The target is a SWIM-type domain-containing protein.

Target sequence: MQEKLKKAKKLVREGKVKIDLISRARIYFQVEGESEVHTVILDRERNRWSCDCAYFALKEKECSHILAAKIFLKKNLRK

Starting nanobody, numbered sequentially along the chain: QVQLVESGGGLVQAGGSLTLSCVASGRTVSRYAMGWFRQAPGKEREFVAAIHGRGGSTNYADSVKGRFTISRDDAKNTVYLQMNSLKPEETAVYYCAAMERIREVDDADAYDYWGQGTQVTVSS

The two are predicted to dock like this:
């Protein structure tokens, strides 16, 4: 079972994800973590996600914040 | 209905500065994304800058980054564009626009309300 997915779904369910700004090149998200708010960026030109959290900075792998933003985007951008 | 009125345009020497204002009426625009666009004769309208209402996040065209600053005063229902180090190629009509629902701030088609524009002329 993937604990990152459980955390991401909880963040979305609790309203901890919001879109801060959308441009044709990038989408900026604010994702509330346990102790601080993180910026998640989708680079739309390269289809690359990034986050300013320690996990992403160290591992360069999808964190729960990025996964939460992906879930949020899939559900909300059409509106 | 939102009405937008730009002001502050005029003639300025290259290297000079100018501040544009955009006063909104009809509704409070504090939650709206606000943008500035410009159009020179014979050219397509291009994105200049945008500011989001919630967190105040900003986005700038690469050509103006570091020289232009967008800001807002929600108490006055007003958005500003401070333009420094102006270049002759920035001569254009500058338009204020408002976006009620979050969409691409650099896409003119995403904006619901537009002002009539104010002329900025930068002489060599």
């Amino acid at each position: 079972m993937q604990e990152k997915l459980k955390k991401a779904k909880k963040l979305v369910r609790e309203g901890k994800v919001k879109i801060d700004l959308i441009s044709r090149a990038r989408i900026y998200f604010q994702v509330e973590g346990e102790s601080e708010v993180h910026t998640v960026i989708l680079d739309r030109e390269r289809n690359r996600w990034s986050c300013d959290c320690a996990y992403f900075a160290l591992k360069e792998k999808e964190c729960s914040h990025i996964l939460a933003a992906k879930i949020f985007l899939k559900k909300n951008l059409r509106k | 209905q939102v009405q937008l009125v730009e002001s502050g345009g005029g003639l300025v020497q290259a290297g000079g500065s100018l501040t544009l204002s955009c006063v909104a009426s009809g509704r409070t625009v504090s939650r709206y994304a606000m943008g500035w666009f410009r159009q020179a004769p014979g050219k397509e309208r291009e994105f200049v800058a945008a500011i989001h209402g919630r967190g105040g996040s900003t986005n700038y065209a690469d050509s103006v980054k570091g020289r232009f600053t967008i800001s807002r005063d929600d108490a006055k229902n007003t958005v500003y564009l401070q333009m420094n180090s102006l270049k002759p190629e920035e001569t254009a009509v500058y338009y204020c626009a408002a976006m009620e629902r979050i969409r691409e701030v650099d896409d003119a088609d995403a904006y619901d309300y537009w002002g009539q524009g104010t002329q900025v002329t930068v002489s060599s």

All structures and binding effects described here are computational predictions, not measurements.

## Step 1: V105I and D106N

Both mutations lie in the binder's CDR3. Val105 packs against the target's Leu21 and forms a backbone-to-backbone hydrogen bond with Ile22. Asp106 rests on the target's Ser23 and Arg24, holding the latter through hydrogen bonds and a salt bridge.

The double substitution is predicted to reduce affinity, and the starting design remains the baseline. The variant cannot be placed reliably on the target. Extra bulk at 105 or the lost charge at 106 could be responsible.

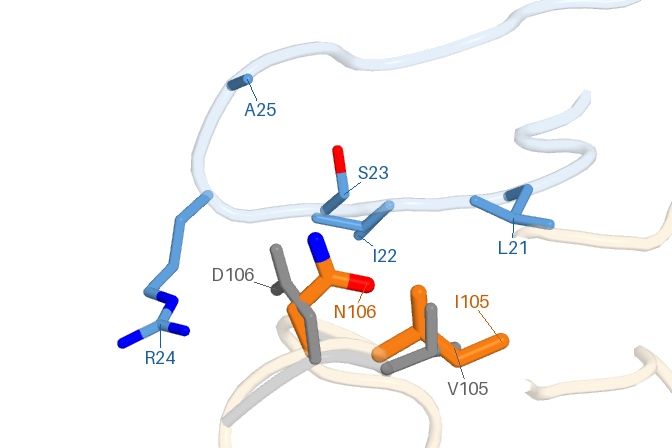
V105I and D106N overlaid on the baseline pose near target Leu21 to Ala25, with old side chains gray, new ones orange and target residues blue. Dashes in these pictures mark polar contacts in a single prediction; the discussion ignores those that don't recur across predictions.

## Step 2: R54S

Arg54, in the binder's CDR2, has no lasting contact with the target.

With R54S, the binder is expected to bind much as before, so the baseline stands. Serine makes no steady contact either, which probably explains the indifference.

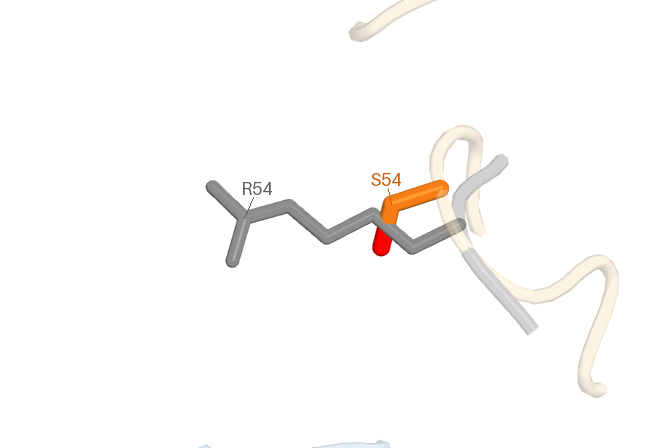
R54S, with no target residue near enough to draw.

## Step 3: D106G

This mutation removes the binder side chain that pairs with the target's Arg24.

Swapping in glycine is predicted to leave a weaker binder, and the mutation is dropped. No dependable binding mode emerges. Glycine gives up both charge and packing surface, and may also loosen the loop.

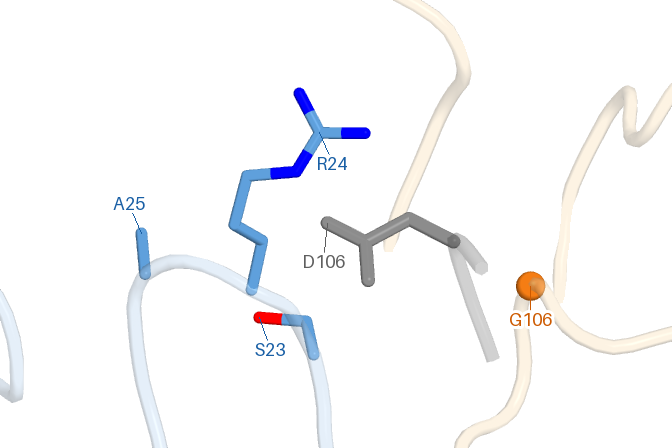
D106G beside target Ser23, Arg24 and Ala25.

## Step 4: R103P

The binder's Arg103, in CDR3, only grazes the target's Ile22.

The computed verdict on R103P is a loss, and arginine stays. The variant's position on the target is uncertain. Since arginine contributes little contact, the likelier cause is the backbone: proline restricts its geometry between two contacting residues, Ile102 and Glu104.

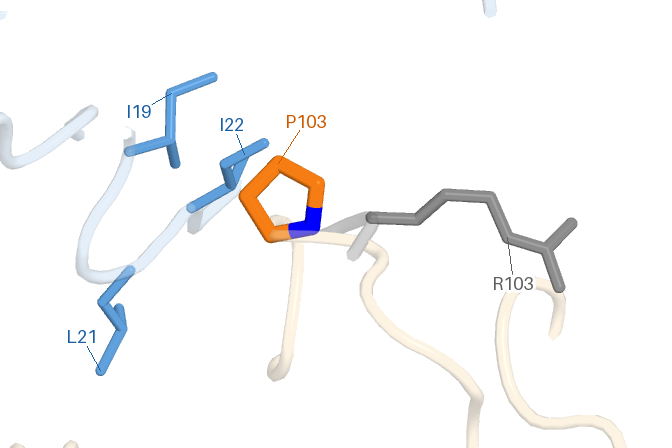
R103P overlaid on the baseline pose near target Ile19, Leu21 and Ile22.

## Step 5: D106Q

Glutamine replaces the binder's Asp106, which lies against the target's Ser23 and Arg24.

The substitution lowers predicted affinity and is not kept. The complex is poorly defined. Glutamine can form hydrogen bonds, but it is longer and uncharged, so it may not reproduce the fit of aspartate.

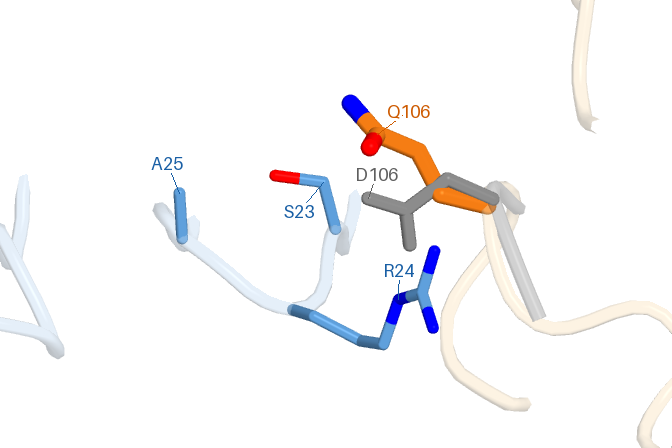
D106Q overlaid on the baseline pose near target Ser23, Arg24 and Ala25.

## Step 6: I102E and R103G

In CDR3, the binder's Ile102 packs against the target's Ile22, which Arg103 merely brushes.

With this pair, the binder is expected to bind less avidly, and the baseline is unchanged. No convincing pose is found. A carboxylate suits a hydrophobic contact poorly and glycine adds flexibility, but the two effects cannot be separated.

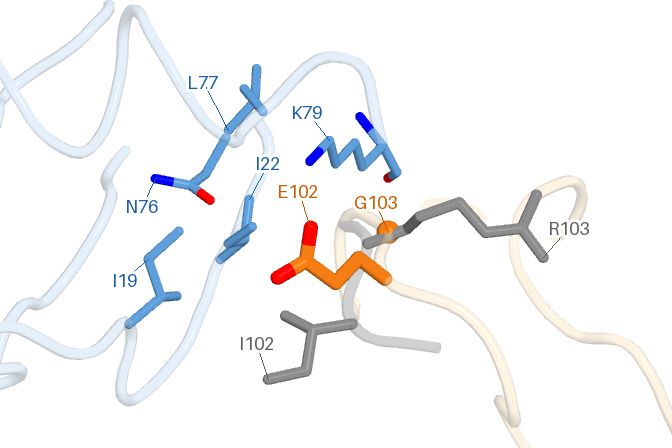
I102E and R103G overlaid on the baseline pose near target Ile19, Ile22, Asn76, Leu77 and Lys79.

## Step 7: D106W

A large aromatic residue replaces the binder's Asp106, the partner of the target's Arg24.

Swapping in tryptophan gives a weaker binder in the prediction, so aspartate is retained. Again the docking is unresolved. Small, polar and bulky replacements all fare worse, suggesting that this baseline relies on a short, acidic side chain here.

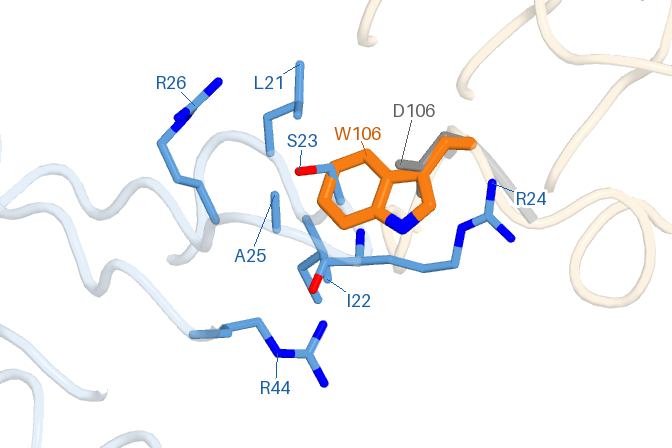
D106W overlaid on the baseline pose near target Leu21 to Arg26 and Arg44.

## Step 8: E104D

The binder's Glu104, in CDR3, lies along the target's Ile22, Ser23 and Arg24 and forms a salt bridge with Arg44.

The predicted result of E104D is a loss, and it is set aside. The variant has no well-supported orientation. Aspartate keeps the charge but is one methylene shorter, so reach or packing surface may be what is missing.

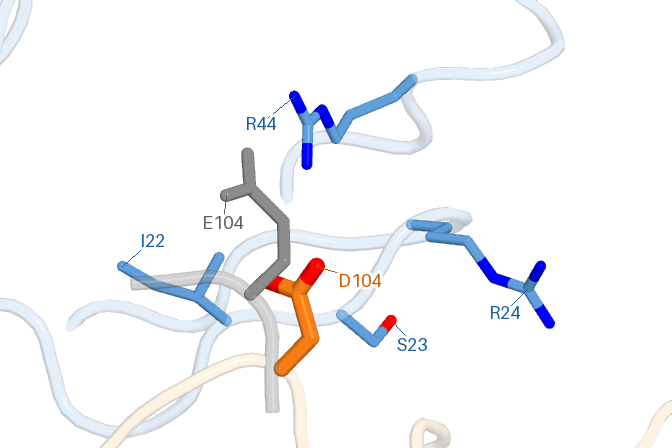
E104D beside target Ile22, Ser23, Arg24 and Arg44.

## Step 9: S30T

Ser30, in the binder's CDR1, makes no persistent target contact.

The S30T substitution is computed to be about neutral for affinity and is not adopted. The variant's pose is uncertain, so contacts cannot explain the result, although a conservative change away from the interface would be expected to matter little.

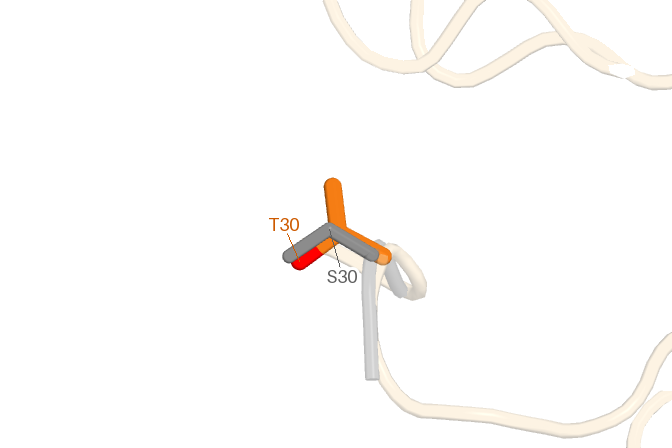
S30T, with no target residue within drawing range.

## Step 10: R101K

The binder's Arg101, in CDR3, does not steadily touch the target.

With R101K, predicted binding is essentially unchanged, and the baseline holds. The new lysine comes close to the target's Lys79. These like charges carry no evident cost, perhaps because both side chains are flexible.

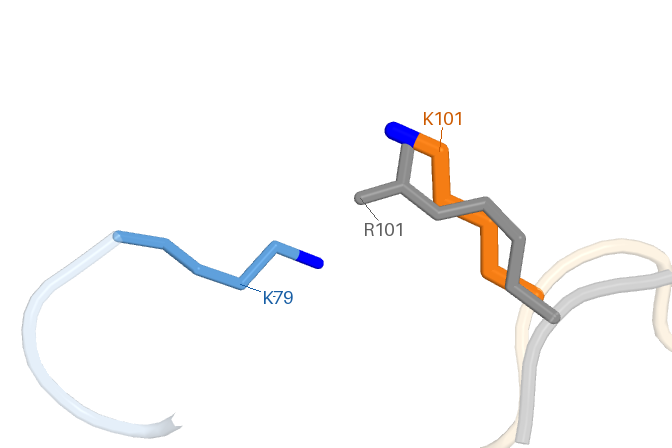
R101K near target Lys79.

## Step 11: H52S

His52, in the binder's CDR2, makes only glancing contact with the target's Asp20.

Swapping in serine is predicted to yield a far stronger binder, which becomes the baseline. Ser52 hydrogen-bonds to the target's Asp20 and packs against Asp20 and Leu21. The binder's Ser57 gains a backbone hydrogen bond to Asp20 and packing on Tyr28, while its Asn59 trades contact with Leu21 for a hydrogen bond to Tyr28. The smaller residue probably lets CDR2 settle against the target's strands. The gain comes despite loss of the salt bridge between binder Asp106 and target Arg24.

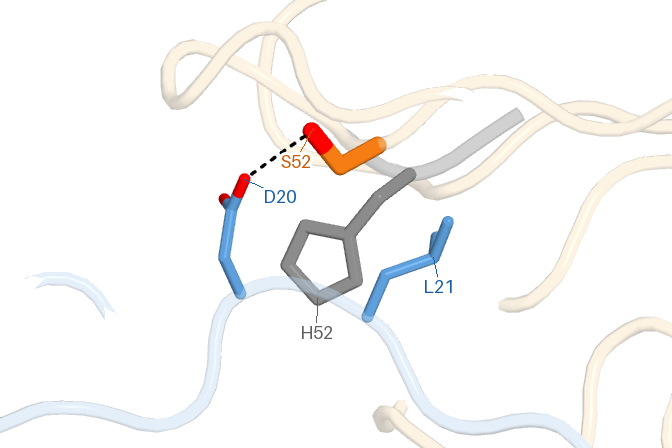
H52S beside target Asp20 and Leu21.

## Step 12: I102L

In the new baseline, the binder's Ile102 packs against the target's Ile19, Leu21 and Ile22.

The computed verdict on I102L is a gain, and it is carried forward. Leucine touches the same three residues, so the contacts alone do not explain the improvement. Branching farther from the backbone may fit this hydrophobic patch better.

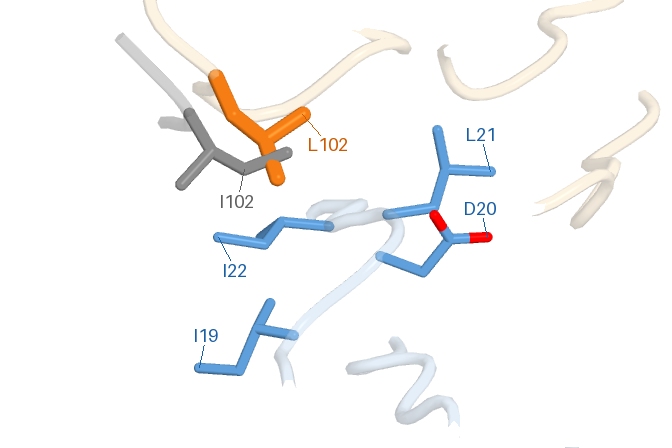
I102L against target Ile19, Asp20, Leu21 and Ile22.

## Step 13: E104Y

Tyrosine replaces the binder's Glu104, which spans the target's Ile22 to Arg24 and pairs with Arg44.

The substitution has little effect on predicted affinity, and glutamate stays. Tyr104 keeps the packing but loses the salt bridge. Together with E104D, tested on an earlier baseline, this suggests that covering this stretch matters more than carrying a negative charge.

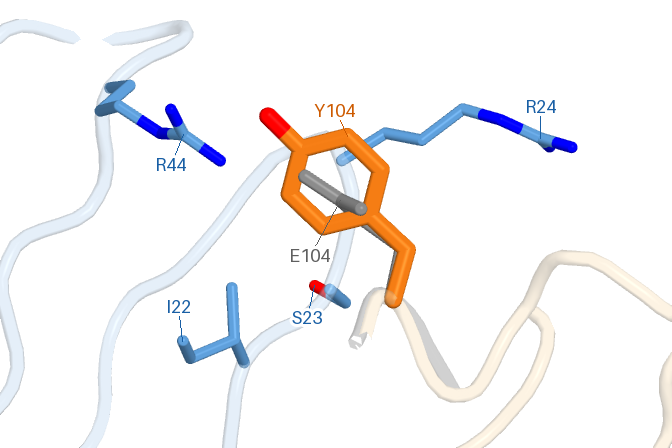
E104Y beside target Ile22, Ser23, Arg24 and Arg44.

## Step 14: S57G

The binder's Ser57, in CDR2, hydrogen-bonds to the target's Asp20 and Gln30, adds a backbone bond to Asp20, and packs against Asp20, Leu21 and Tyr28.

With S57G, the binder is expected to hold the target less tightly, so serine is kept. Of these contacts only the backbone bond survives, and the bond from binder Asn59 to target Tyr28 also disappears. The serine side chain apparently both binds directly and helps position its neighbours.

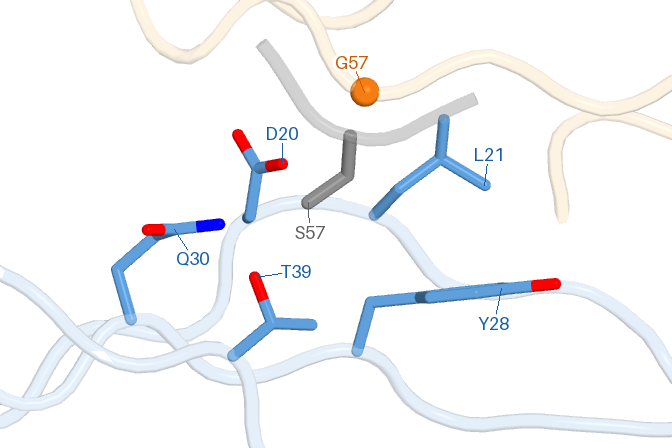
S57G near target Asp20, Leu21, Tyr28, Gln30 and Thr39.

## Step 15: R54S and G56R

In the binder's CDR2, Arg54 has no stable contact, and Gly56 just reaches the target's Asp20.

Swapping in both residues gives a stronger predicted binder and a new baseline. Ser54 adds a hydrogen bond to the target's Asp20, and Arg56 packs against Gln30 and Val37, extending the interface. R54S alone was neutral, but that was before H52S altered the CDR2 contacts, so neither mutation can be given sole credit.

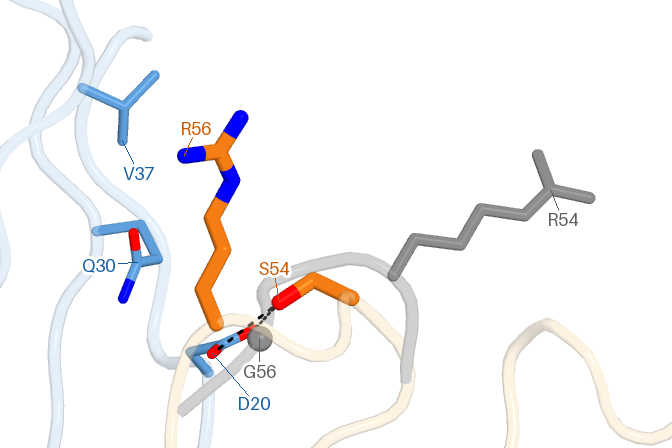
R54S and G56R near target Asp20, Gln30 and Val37.

## Step 16: R103L and E104Y

The binder's Arg103 skims the target's Ile22, while Glu104 packs along Ile22 to Arg24 and pairs with Arg44.

The computed verdict is neutral, and neither mutation is kept. Leu103 touches Ile22 just as lightly, and Tyr104 retains the packing without the salt bridge. Binder Val105 gains contact with target Ser23, and binder Asp106 recovers its salt bridge to Arg24, so gains and losses may cancel. The tolerance of leucine fits the idea that proline disturbed the backbone at 103.

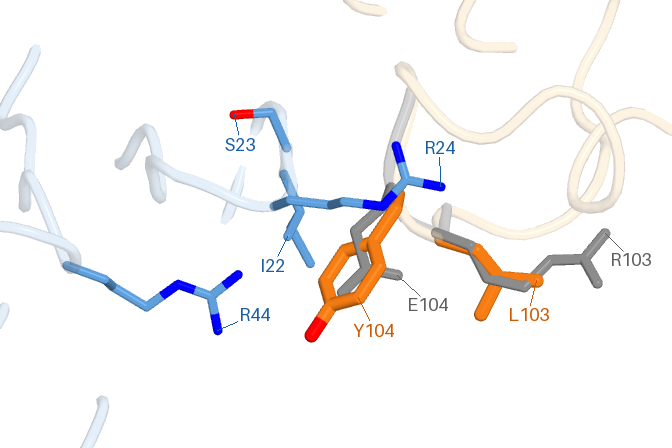
R103L and E104Y beside target Ile22, Ser23, Arg24 and Arg44.

## Final design

The best design is the baseline from step 15, carrying H52S, R54S, G56R and I102L. It is predicted to bind far better than the starting nanobody, and its interface is modelled with confidence.

Final sequence: QVQLVESGGGLVQAGGSLTLSCVASGRTVSRYAMGWFRQAPGKEREFVAAISGSGRSTNYADSVKGRFTISRDDAKNTVYLQMNSLKPEETAVYYCAAMERLREVDDADAYDYWGQGTQVTVSS

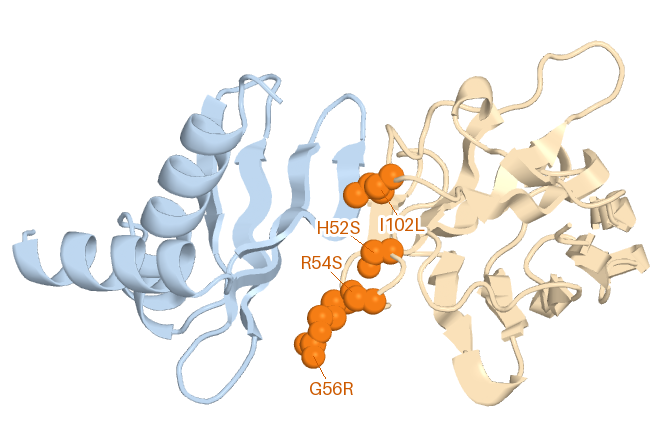
The final complex, with the target pale blue, the binder pale orange and the side chains that differ from the start as orange spheres.

## What the target asks of a binder

The predictions favor small hydroxyl side chains around the target's Asp20, supplied by binder serines 52, 54 and 57. Histidine at 52 and glycine at 57 both do worse. Next to this cluster, binder Asn59 hydrogen-bonds to the target's Tyr28, and the long side chain of Arg56 covers Gln30 and Val37.

The hydrophobic patch of target Ile19, Leu21 and Ile22 suits aliphatic residues, with leucine preferred to isoleucine at binder position 102. Binder Val105 adds packing on Leu21 and a backbone hydrogen bond to Ile22.

Toward the target's loop residues Arg24 and Arg44, the favored binder is acidic. Position 104 appears to need length, accepting glutamate or tyrosine. Position 106 prefers aspartate, although its salt bridge is not essential: in the final design it packs against and hydrogen-bonds to Arg24, while the binder's Asp107 supplies the ion pair. The binder's framework Lys65 sits near the target's Arg26, a like-charge pairing whose cost is untested.

The predictions argue against proline at binder position 103, aspartate at 104, and glycine, glutamine or tryptophan at 106, as well as the pairs V105I with D106N and I102E with R103G. Conservative changes at 30 and 101, outside the main contacts, bring no predicted benefit.